# Reading a nanobody interface with a ribonuclease HI family protein

The starting design is a 123-residue nanobody, modelled with its CDR3 loop along a strand and neighbouring helix of a ribonuclease HI family protein from Chthonomonadales. Every structure and binding outcome here comes from computation, with nothing measured.

Target sequence: MSLSQTGGSEKKVGESTSKFWKAWVDGAARGNPGPAGIGVHIEDADGKVLKEVGEPLGRTTNNVAEYSAMVRALEEALALGCAHLLVYTDSELMAHQINGKYAVKAVHLKPMFARVQQLLAHFDSVKVQHVRRELNKKADALSNVGADAVQ

Starting design: QVQLQESGGGLVQAGDSLRLSCAASGRTSSILTMGWFRQAPGKEREFVAASGIFTYYADSVKGRFTISRNNAKNTVYLQMNSLKPEDTAVYYCVAGNFFLPRGARRADSYDYWGQGTQVTVSS

Predicted structure:
């Protein structure tokens, strides 16, 4: 160990994230509410694509679609054996709600939020991170395939 | 790029209470989990408590210690009641950039460590 002993905090570089899988999630709704779908793209720690989901949800709101995609991504990652997960979303609201920065006030979202919290409890390490839409293109395309499949 | 500063350690008698504080500074918006480890002389570091999605306690302190956070101040607290001589240790504040639902008890899950504050409990 070559860490400094002179005080302050010292982060161990690189080792805490090299085992992380990555998931990208997106919900699309054509109207609010409207035809909706979910997109999920999961890679293992080496960048190998393990799962892609592009499925219809019927007619619902954008926020319900976003939470549905998150629930599905967590379920799929756990089923594949993931212990360490980074999840990316372009929903700033959902990311802040899950990270405890914003309250979930909408009554219809509370059960989905509770389900997300239940699923997160099974990971050794997990983070939900907001990214710009340009950095979430695969999940966005998959969610649009899902939404387009709704009448 | 997070610094952690503990305070509140000292010498107390068995049965007394003590409250530790730890203030985080720097890039604190990245912190999702904060907690405490301790190390007695000649022993390995051991988990005490953590606060993230859930609150976790070591069995040896459950019911006696309470962890709490003030997120606006980026500060975590450890209220230690009914102290015993075996609680004597250096107490380290820890923080991580991830939620650690199953990893909170492992020292290598945490990205940042404080310098430690001594707690000594006399019989």
């Amino acid at each position: 160990m070559s860490l400094s002993q002179t005080g302050g905090s010292e982060k161990k570089v690189g080792e805490s994230t090299s085992k992380f899988w990555k998931a990208w999630v997106d919900g699309a709704a054509r109207g609010n509410p409207g035809p909706a779908g979910i997109g999920v793209h999961i890679e293992d720690a080496d960048g190998k694509v393990l799962k892609e989901v592009g499925e219809p949800l019927g007619r619902t709101t954008n926020n319900v679609a976003e939470y549905s995609a998150m629930v599905r991504a967590l379920e799929e990652a756990l089923a594949l054996g993931c212990a360490h997960l980074l999840v990316y979303t372009d929903s700033e609201l959902m990311a802040h709600q899950i990270n405890g920065k914003y309250a979930v006030k909408a009554v219809h979202l509370k059960p989905m939020f509770a389900r997300v919290q239940q699923l997160l409890a099974h990971f050794d390490s997990v983070k939900v991170q907001h990214v710009r839409r340009e950095l979430n293109k695969k999940a966005d395309a998959l969610s649009n395939v899902g939404a387009d499949a709704v009448q | 790029q997070v610094q952690l500063q503990e305070s509140g350690g000292g010498l107390v008698q068995a049965g007394d209470s003590l409250r530790l504080s730890c203030a985080a500074s720097g890039r604190t918006s990245s912190i999702l989990t904060m907690g405490w480890f301790r190390q007695a002389p000649g022993k390995e570091r051991e988990f005490v408590a953590a606060s993230g999605i859930f609150t976790y306690y070591a069995d040896s302190v459950k019911g006696r210690f309470t962890i709490s956070r003030n997120n606006a101040k980026n500060t975590v607290y450890l209220q230690m009641n009914s102290l015993k001589p075996e609680d004597t240790a250096v107490y380290y504040c820890v923080a991580g950039n991830f939620f650690l639902p199953r990893g909170a008890r492992r020292a290598d899950s945490y990205d940042y460590w404080g310098q430690g504050t001594q707690v000594t409990v006399s019989s």

Numbering runs sequentially along each chain, without an antibody scheme. In CDR3, binder F98 lies against target F20, L86, V126 and K127, while binder F99, R102 and G103 form backbone hydrogen bonds with target V126, F123 and D124, respectively. CDR1 contributes L32, and CDR2 contributes I53 and F54.

Each variant is compared with the working design, the best one so far.

## 1. G103S

Binder G103, in CDR3, shares a backbone hydrogen bond with target D124. What happens when it gains a serine side chain?

Prediction: The effect is strongly negative. The variant has no reliable placement on the target, and the contacts do not explain why so small an addition costs so much. G103 stays.

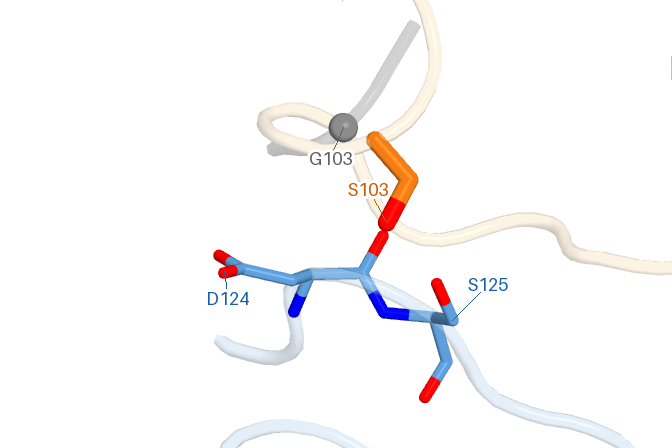
G103S is overlaid on the earlier pose near target D124 and S125, with the old side chain gray, the new one orange and target residues blue. In every panel, a dashed line is a polar contact in that particular model; the description keeps to bonds found in a majority of the models.

## 2. L32K

Binder L32, in CDR1, rests against target N99 and K127. How does lysine fare here?

Prediction: The variant scores far below the working design and is dropped. Its binding mode is uncertain, but a positive charge beside target K127 is plausibly unfavorable, as is losing leucine's fit.

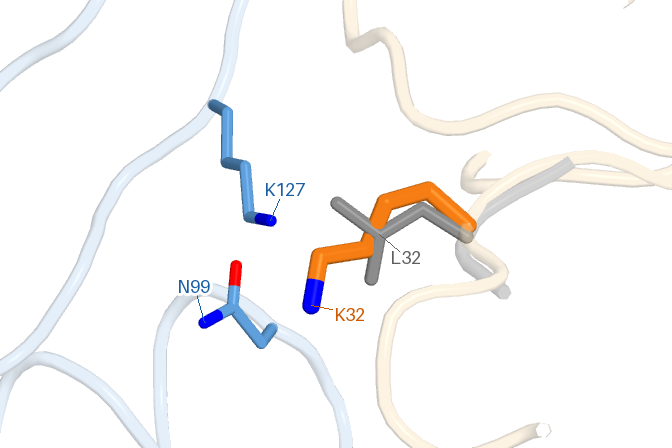
L32K is laid onto the earlier pose beside target N99 and K127.

## 3. R102L

Binder R102, in CDR3, touches target H122, F123 and D124 and bonds to the F123 backbone. What does leucine do in its place?

Prediction: The substitution is predicted to be strongly deleterious, so R102 remains. No dependable pose emerges. A shorter, nonpolar side chain may be a poor partner for the target's acidic D124.

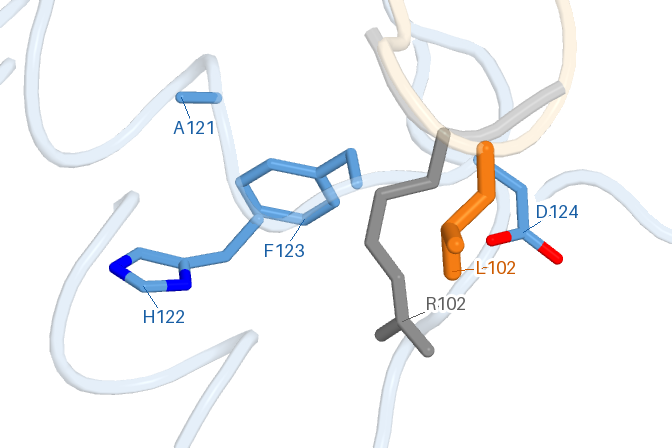
R102L is superimposed on the earlier pose near target H122, F123 and D124.

## 4. L32I

Can isoleucine, an isomer of leucine, take over binder L32's contacts with target N99 and K127?

Prediction: The variant is predicted to bind far worse and is set aside. It cannot be placed with confidence. Since size and hydrophobicity hardly change, branching closer to the backbone is the likely difficulty.

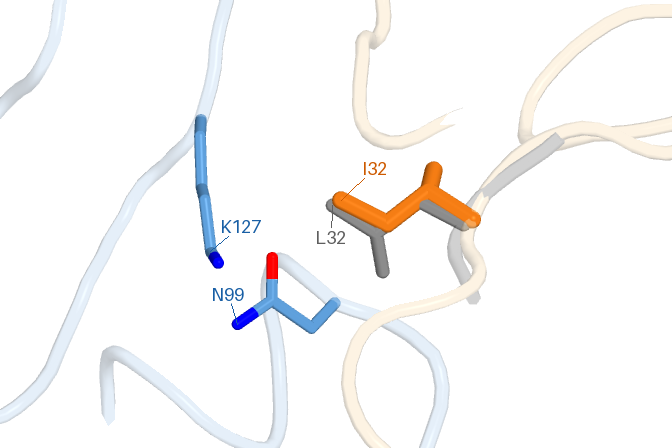
L32I is overlaid on the earlier pose beside target N99 and K127.

## 5. P101F

Binder P101, in CDR3, nestles against target L120, A121 and V126. How does this hydrophobic patch respond to phenylalanine?

Prediction: The modelled interaction gets much weaker, with no trustworthy pose. The aromatic ring may be too bulky, and the loop may miss proline's restraint on its backbone. P101 is retained.

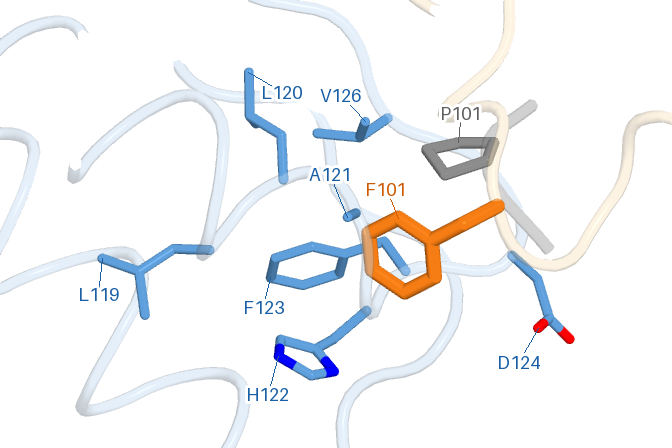
P101F is laid onto the earlier pose near target L120, A121 and V126.

## 6. L32F

What if an aromatic ring replaces binder L32 against target N99 and K127?

Prediction: The variant scores below the working design, which keeps L32. Its placement is again uncertain. Together with lysine and isoleucine, this suggests that leucine's particular shape matters more than hydrophobicity alone.

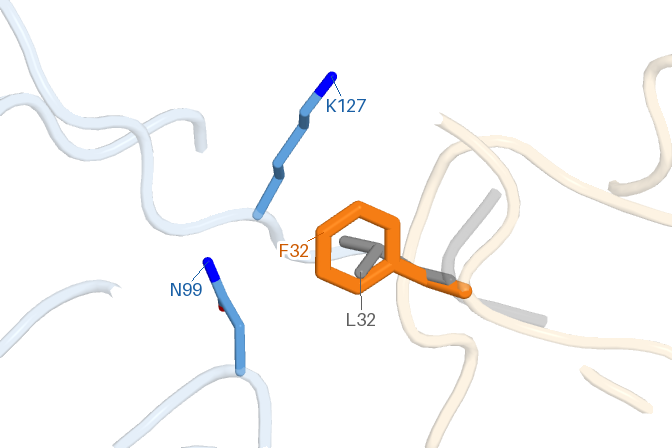
L32F is shown with target N99 and K127.

## 7. G96A

Binder G96, at the start of CDR3, makes no consistent contact with the target. What follows from adding a methyl group?

Prediction: The effect is strongly positive, and G96A enters the working design. A96 has no stable target contact either, so contacts do not explain the gain. Alanine allows fewer backbone conformations than glycine and may steady the loop in a useful shape.

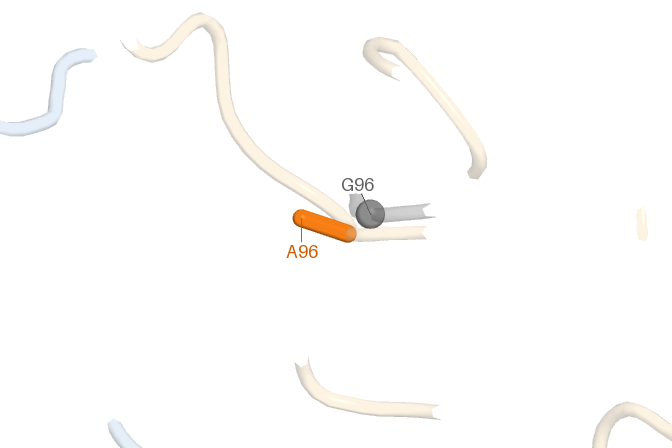
G96A is shown with no target residue close enough to draw.

## 8. G103S with A96 present

Binder G103 still shares its backbone hydrogen bond with target D124. How does serine fare in the loop that now carries A96?

Prediction: The variant is predicted to bind better, making G96A/G103S the working design. S103 lies against target D124 and hydrogen-bonds to its backbone. Only A96 distinguishes this from variant 1, so it may shape the loop to accommodate serine. The same substitution can have opposite effects in different backgrounds.

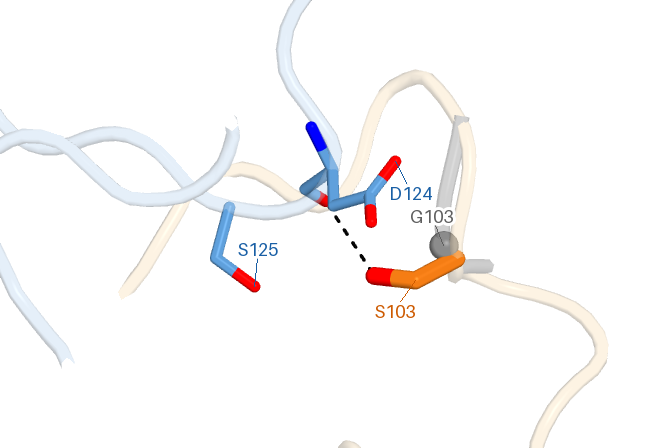
G103S is shown with target D124 and S125.

## 9. R102D

Binder R102 lies along target H122, F123 and D124. What does reversing its charge do?

Prediction: The variant scores far below the working design and is discarded. No reliable pose is found. Aspartate may repel target D124, and like leucine it lacks arginine's reach.

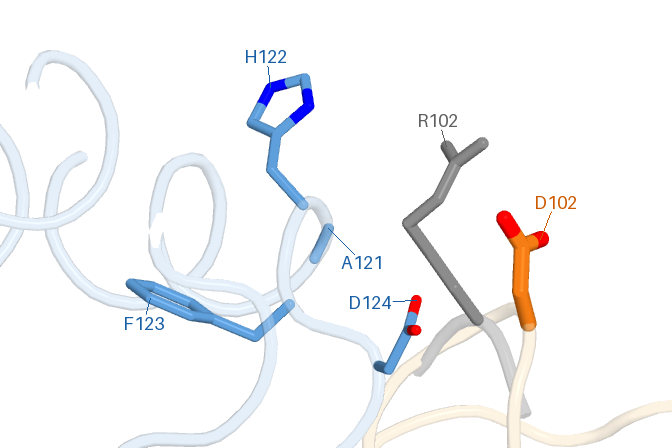
R102D is superimposed on the earlier pose near target H122, F123 and D124.

## 10. L100R

Binder L100, in CDR3, touches target S125. How does arginine compare beside this polar residue?

Prediction: The modelled interaction gets weaker, so L100 stays. R100 still touches target S125, hydrogen-bonds to it and forms a salt bridge with target E15. However, binder P101 loses contact with target L120 and V126, and binder R102 with target H122. The lost packing probably outweighs the new polar bonds.

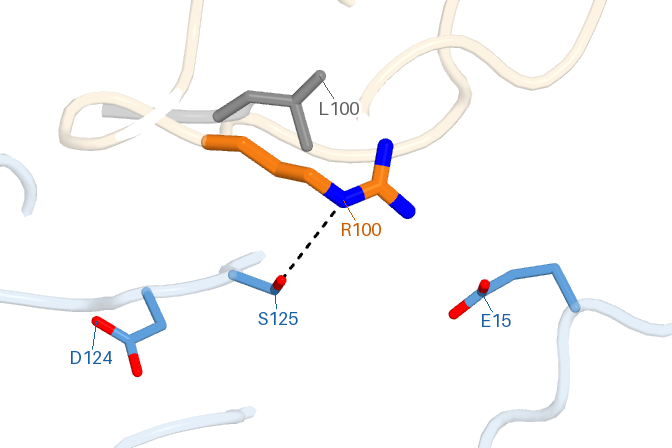
L100R is shown with target E15, D124 and S125.

## 11. S103F

Binder S103 sits against target D124 and bonds to its backbone. What is the effect of phenylalanine here?

Prediction: The substitution is predicted to be strongly deleterious, and S103 is kept. The variant has no convincing pose. A large ring without a hydroxyl probably suits this polar spot poorly.

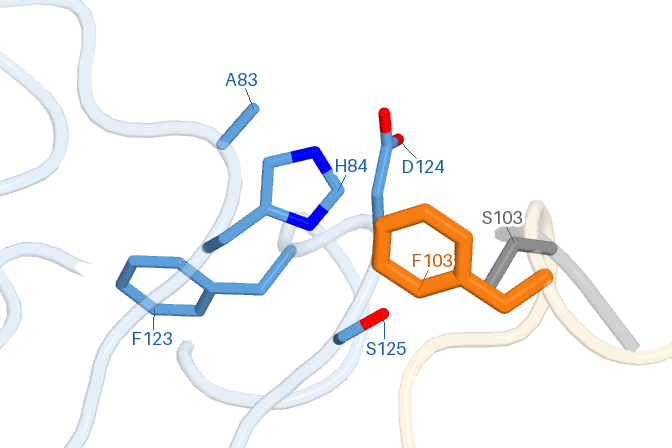
S103F is overlaid on the earlier pose near target H84, D124 and S125.

## 12. P101I

Binder P101 contacts target L120, A121 and V126. How does isoleucine, less bulky than phenylalanine, fare there?

Prediction: The variant is predicted to bind far worse and is not adopted. I101 touches target A121, F123 and V126. Binder residues 101 to 103 gain backbone hydrogen bonds with target D124, and S103 also bonds to target S125. Meanwhile, binder L32, F99 and L100 lose their packing against target N99, V126 and S125, respectively. Without proline the loop seems to settle differently, at the expense of the wider interface.

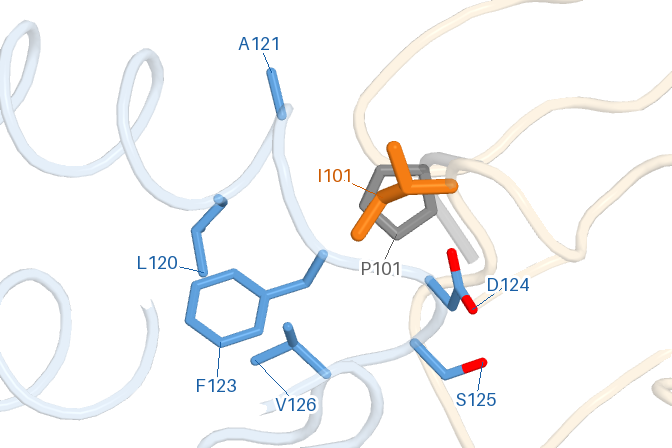
P101I is shown with target A121, F123, D124 and V126.

## 13. I53L

Binder I53, in CDR2, leans on L120 in a target helix. What comes of moving its branch point by substituting leucine?

Prediction: The substitution is predicted to be beneficial, and the working design becomes G96A/G103S/I53L. L53 also meets target L120, so the contact itself does not explain the gain. Leucine may simply fit this nonpolar surface more comfortably.

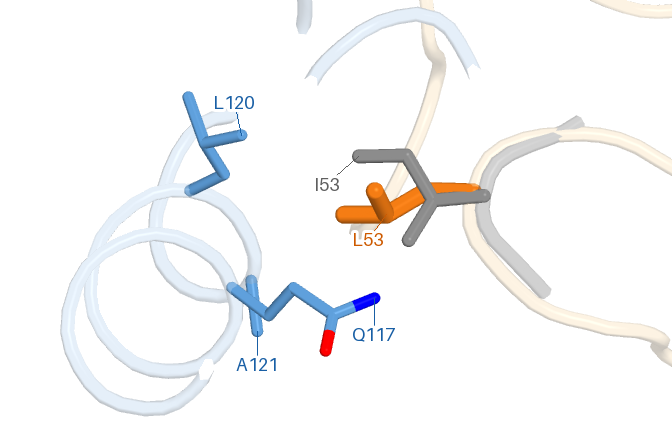
I53L is shown with target Q117, L120 and A121.

## 14. R102G

Binder R102 touches target H122, F123 and D124, bonds to the F123 backbone and now forms a salt bridge with D124. What happens without its side chain?

Prediction: The effect is negative, so R102 remains. G102 makes backbone hydrogen bonds with target F123 and D124, but the side-chain packing and salt bridge disappear, and binder P101 loses target L120. Backbone bonding apparently cannot replace arginine's reach and charge.

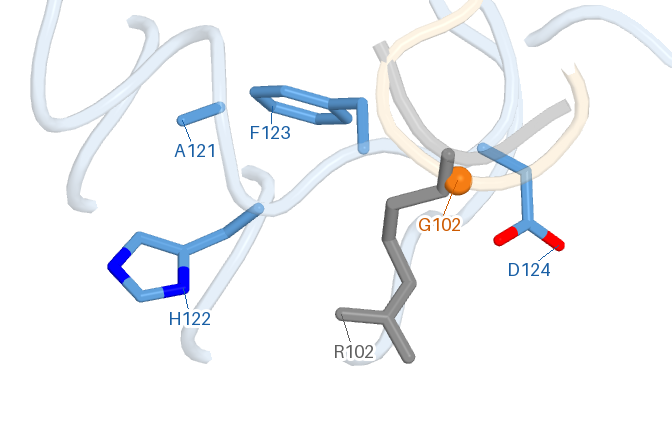
R102G is shown with target H122, F123 and D124.

## 15. P101Y

Can tyrosine stand in for binder P101 against target L120, A121 and V126?

Prediction: The modelled interaction gets much weaker, and P101 is retained. The variant's position on the target is unresolved. As with phenylalanine and isoleucine, added bulk and the loss of proline's ring are likely causes, though these variants cannot separate the two.

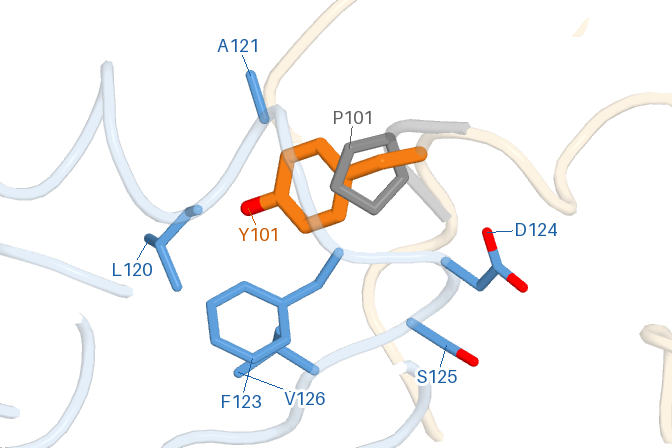
P101Y is shown with target L120, A121 and V126.

## What this target wants from a binder

The best design overall is I53L/G96A/G103S. It is predicted to bind far better than the starting design, and its interface is modelled with confidence.

Final design: QVQLQESGGGLVQAGDSLRLSCAASGRTSSILTMGWFRQAPGKEREFVAASGLFTYYADSVKGRFTISRNNAKNTVYLQMNSLKPEDTAVYYCVAANFFLPRSARRADSYDYWGQGTQVTVSS

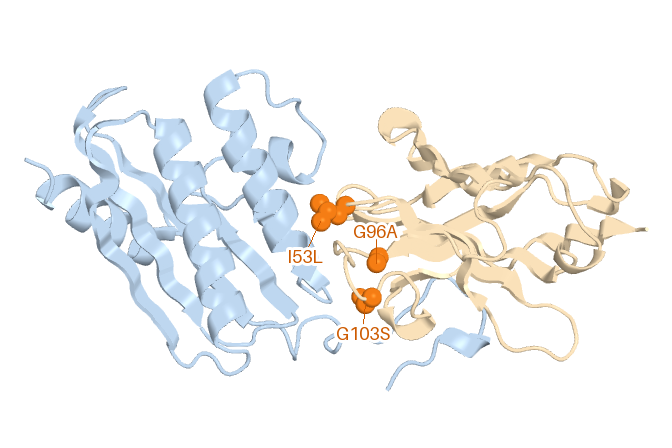
The final complex has the target in pale blue, the binder in pale orange and the side chains that differ from the start as orange spheres.

The predictions favor a CDR3 that hydrogen-bonds to the target backbone at F123, D124 and V126 while covering the nearby hydrophobic surface. Binder F98 meets target F20, L86, V126 and K127, binder F99 meets target N99 and V126, and CDR2's F54 meets target A121. The binder's framework Q1 also bonds to the backbone of target S9. These binder positions are never varied, so their importance is inferred from the structure alone.

Among the varied binder positions, the predictions favor leucine at 32, 53 and 100, compact proline at 101, and long, positive arginine at 102 beside target D124. They also favor alanine at 96, away from direct contact, and a small serine at 103 once that alanine is present.

They argue against larger side chains at binder 101, an aromatic ring at 103, removing or reversing the charge at 102, and even a conservative change at 32. New hydrogen bonds or salt bridges are not expected to help when they come at the cost of the existing packing around target L120 and V126.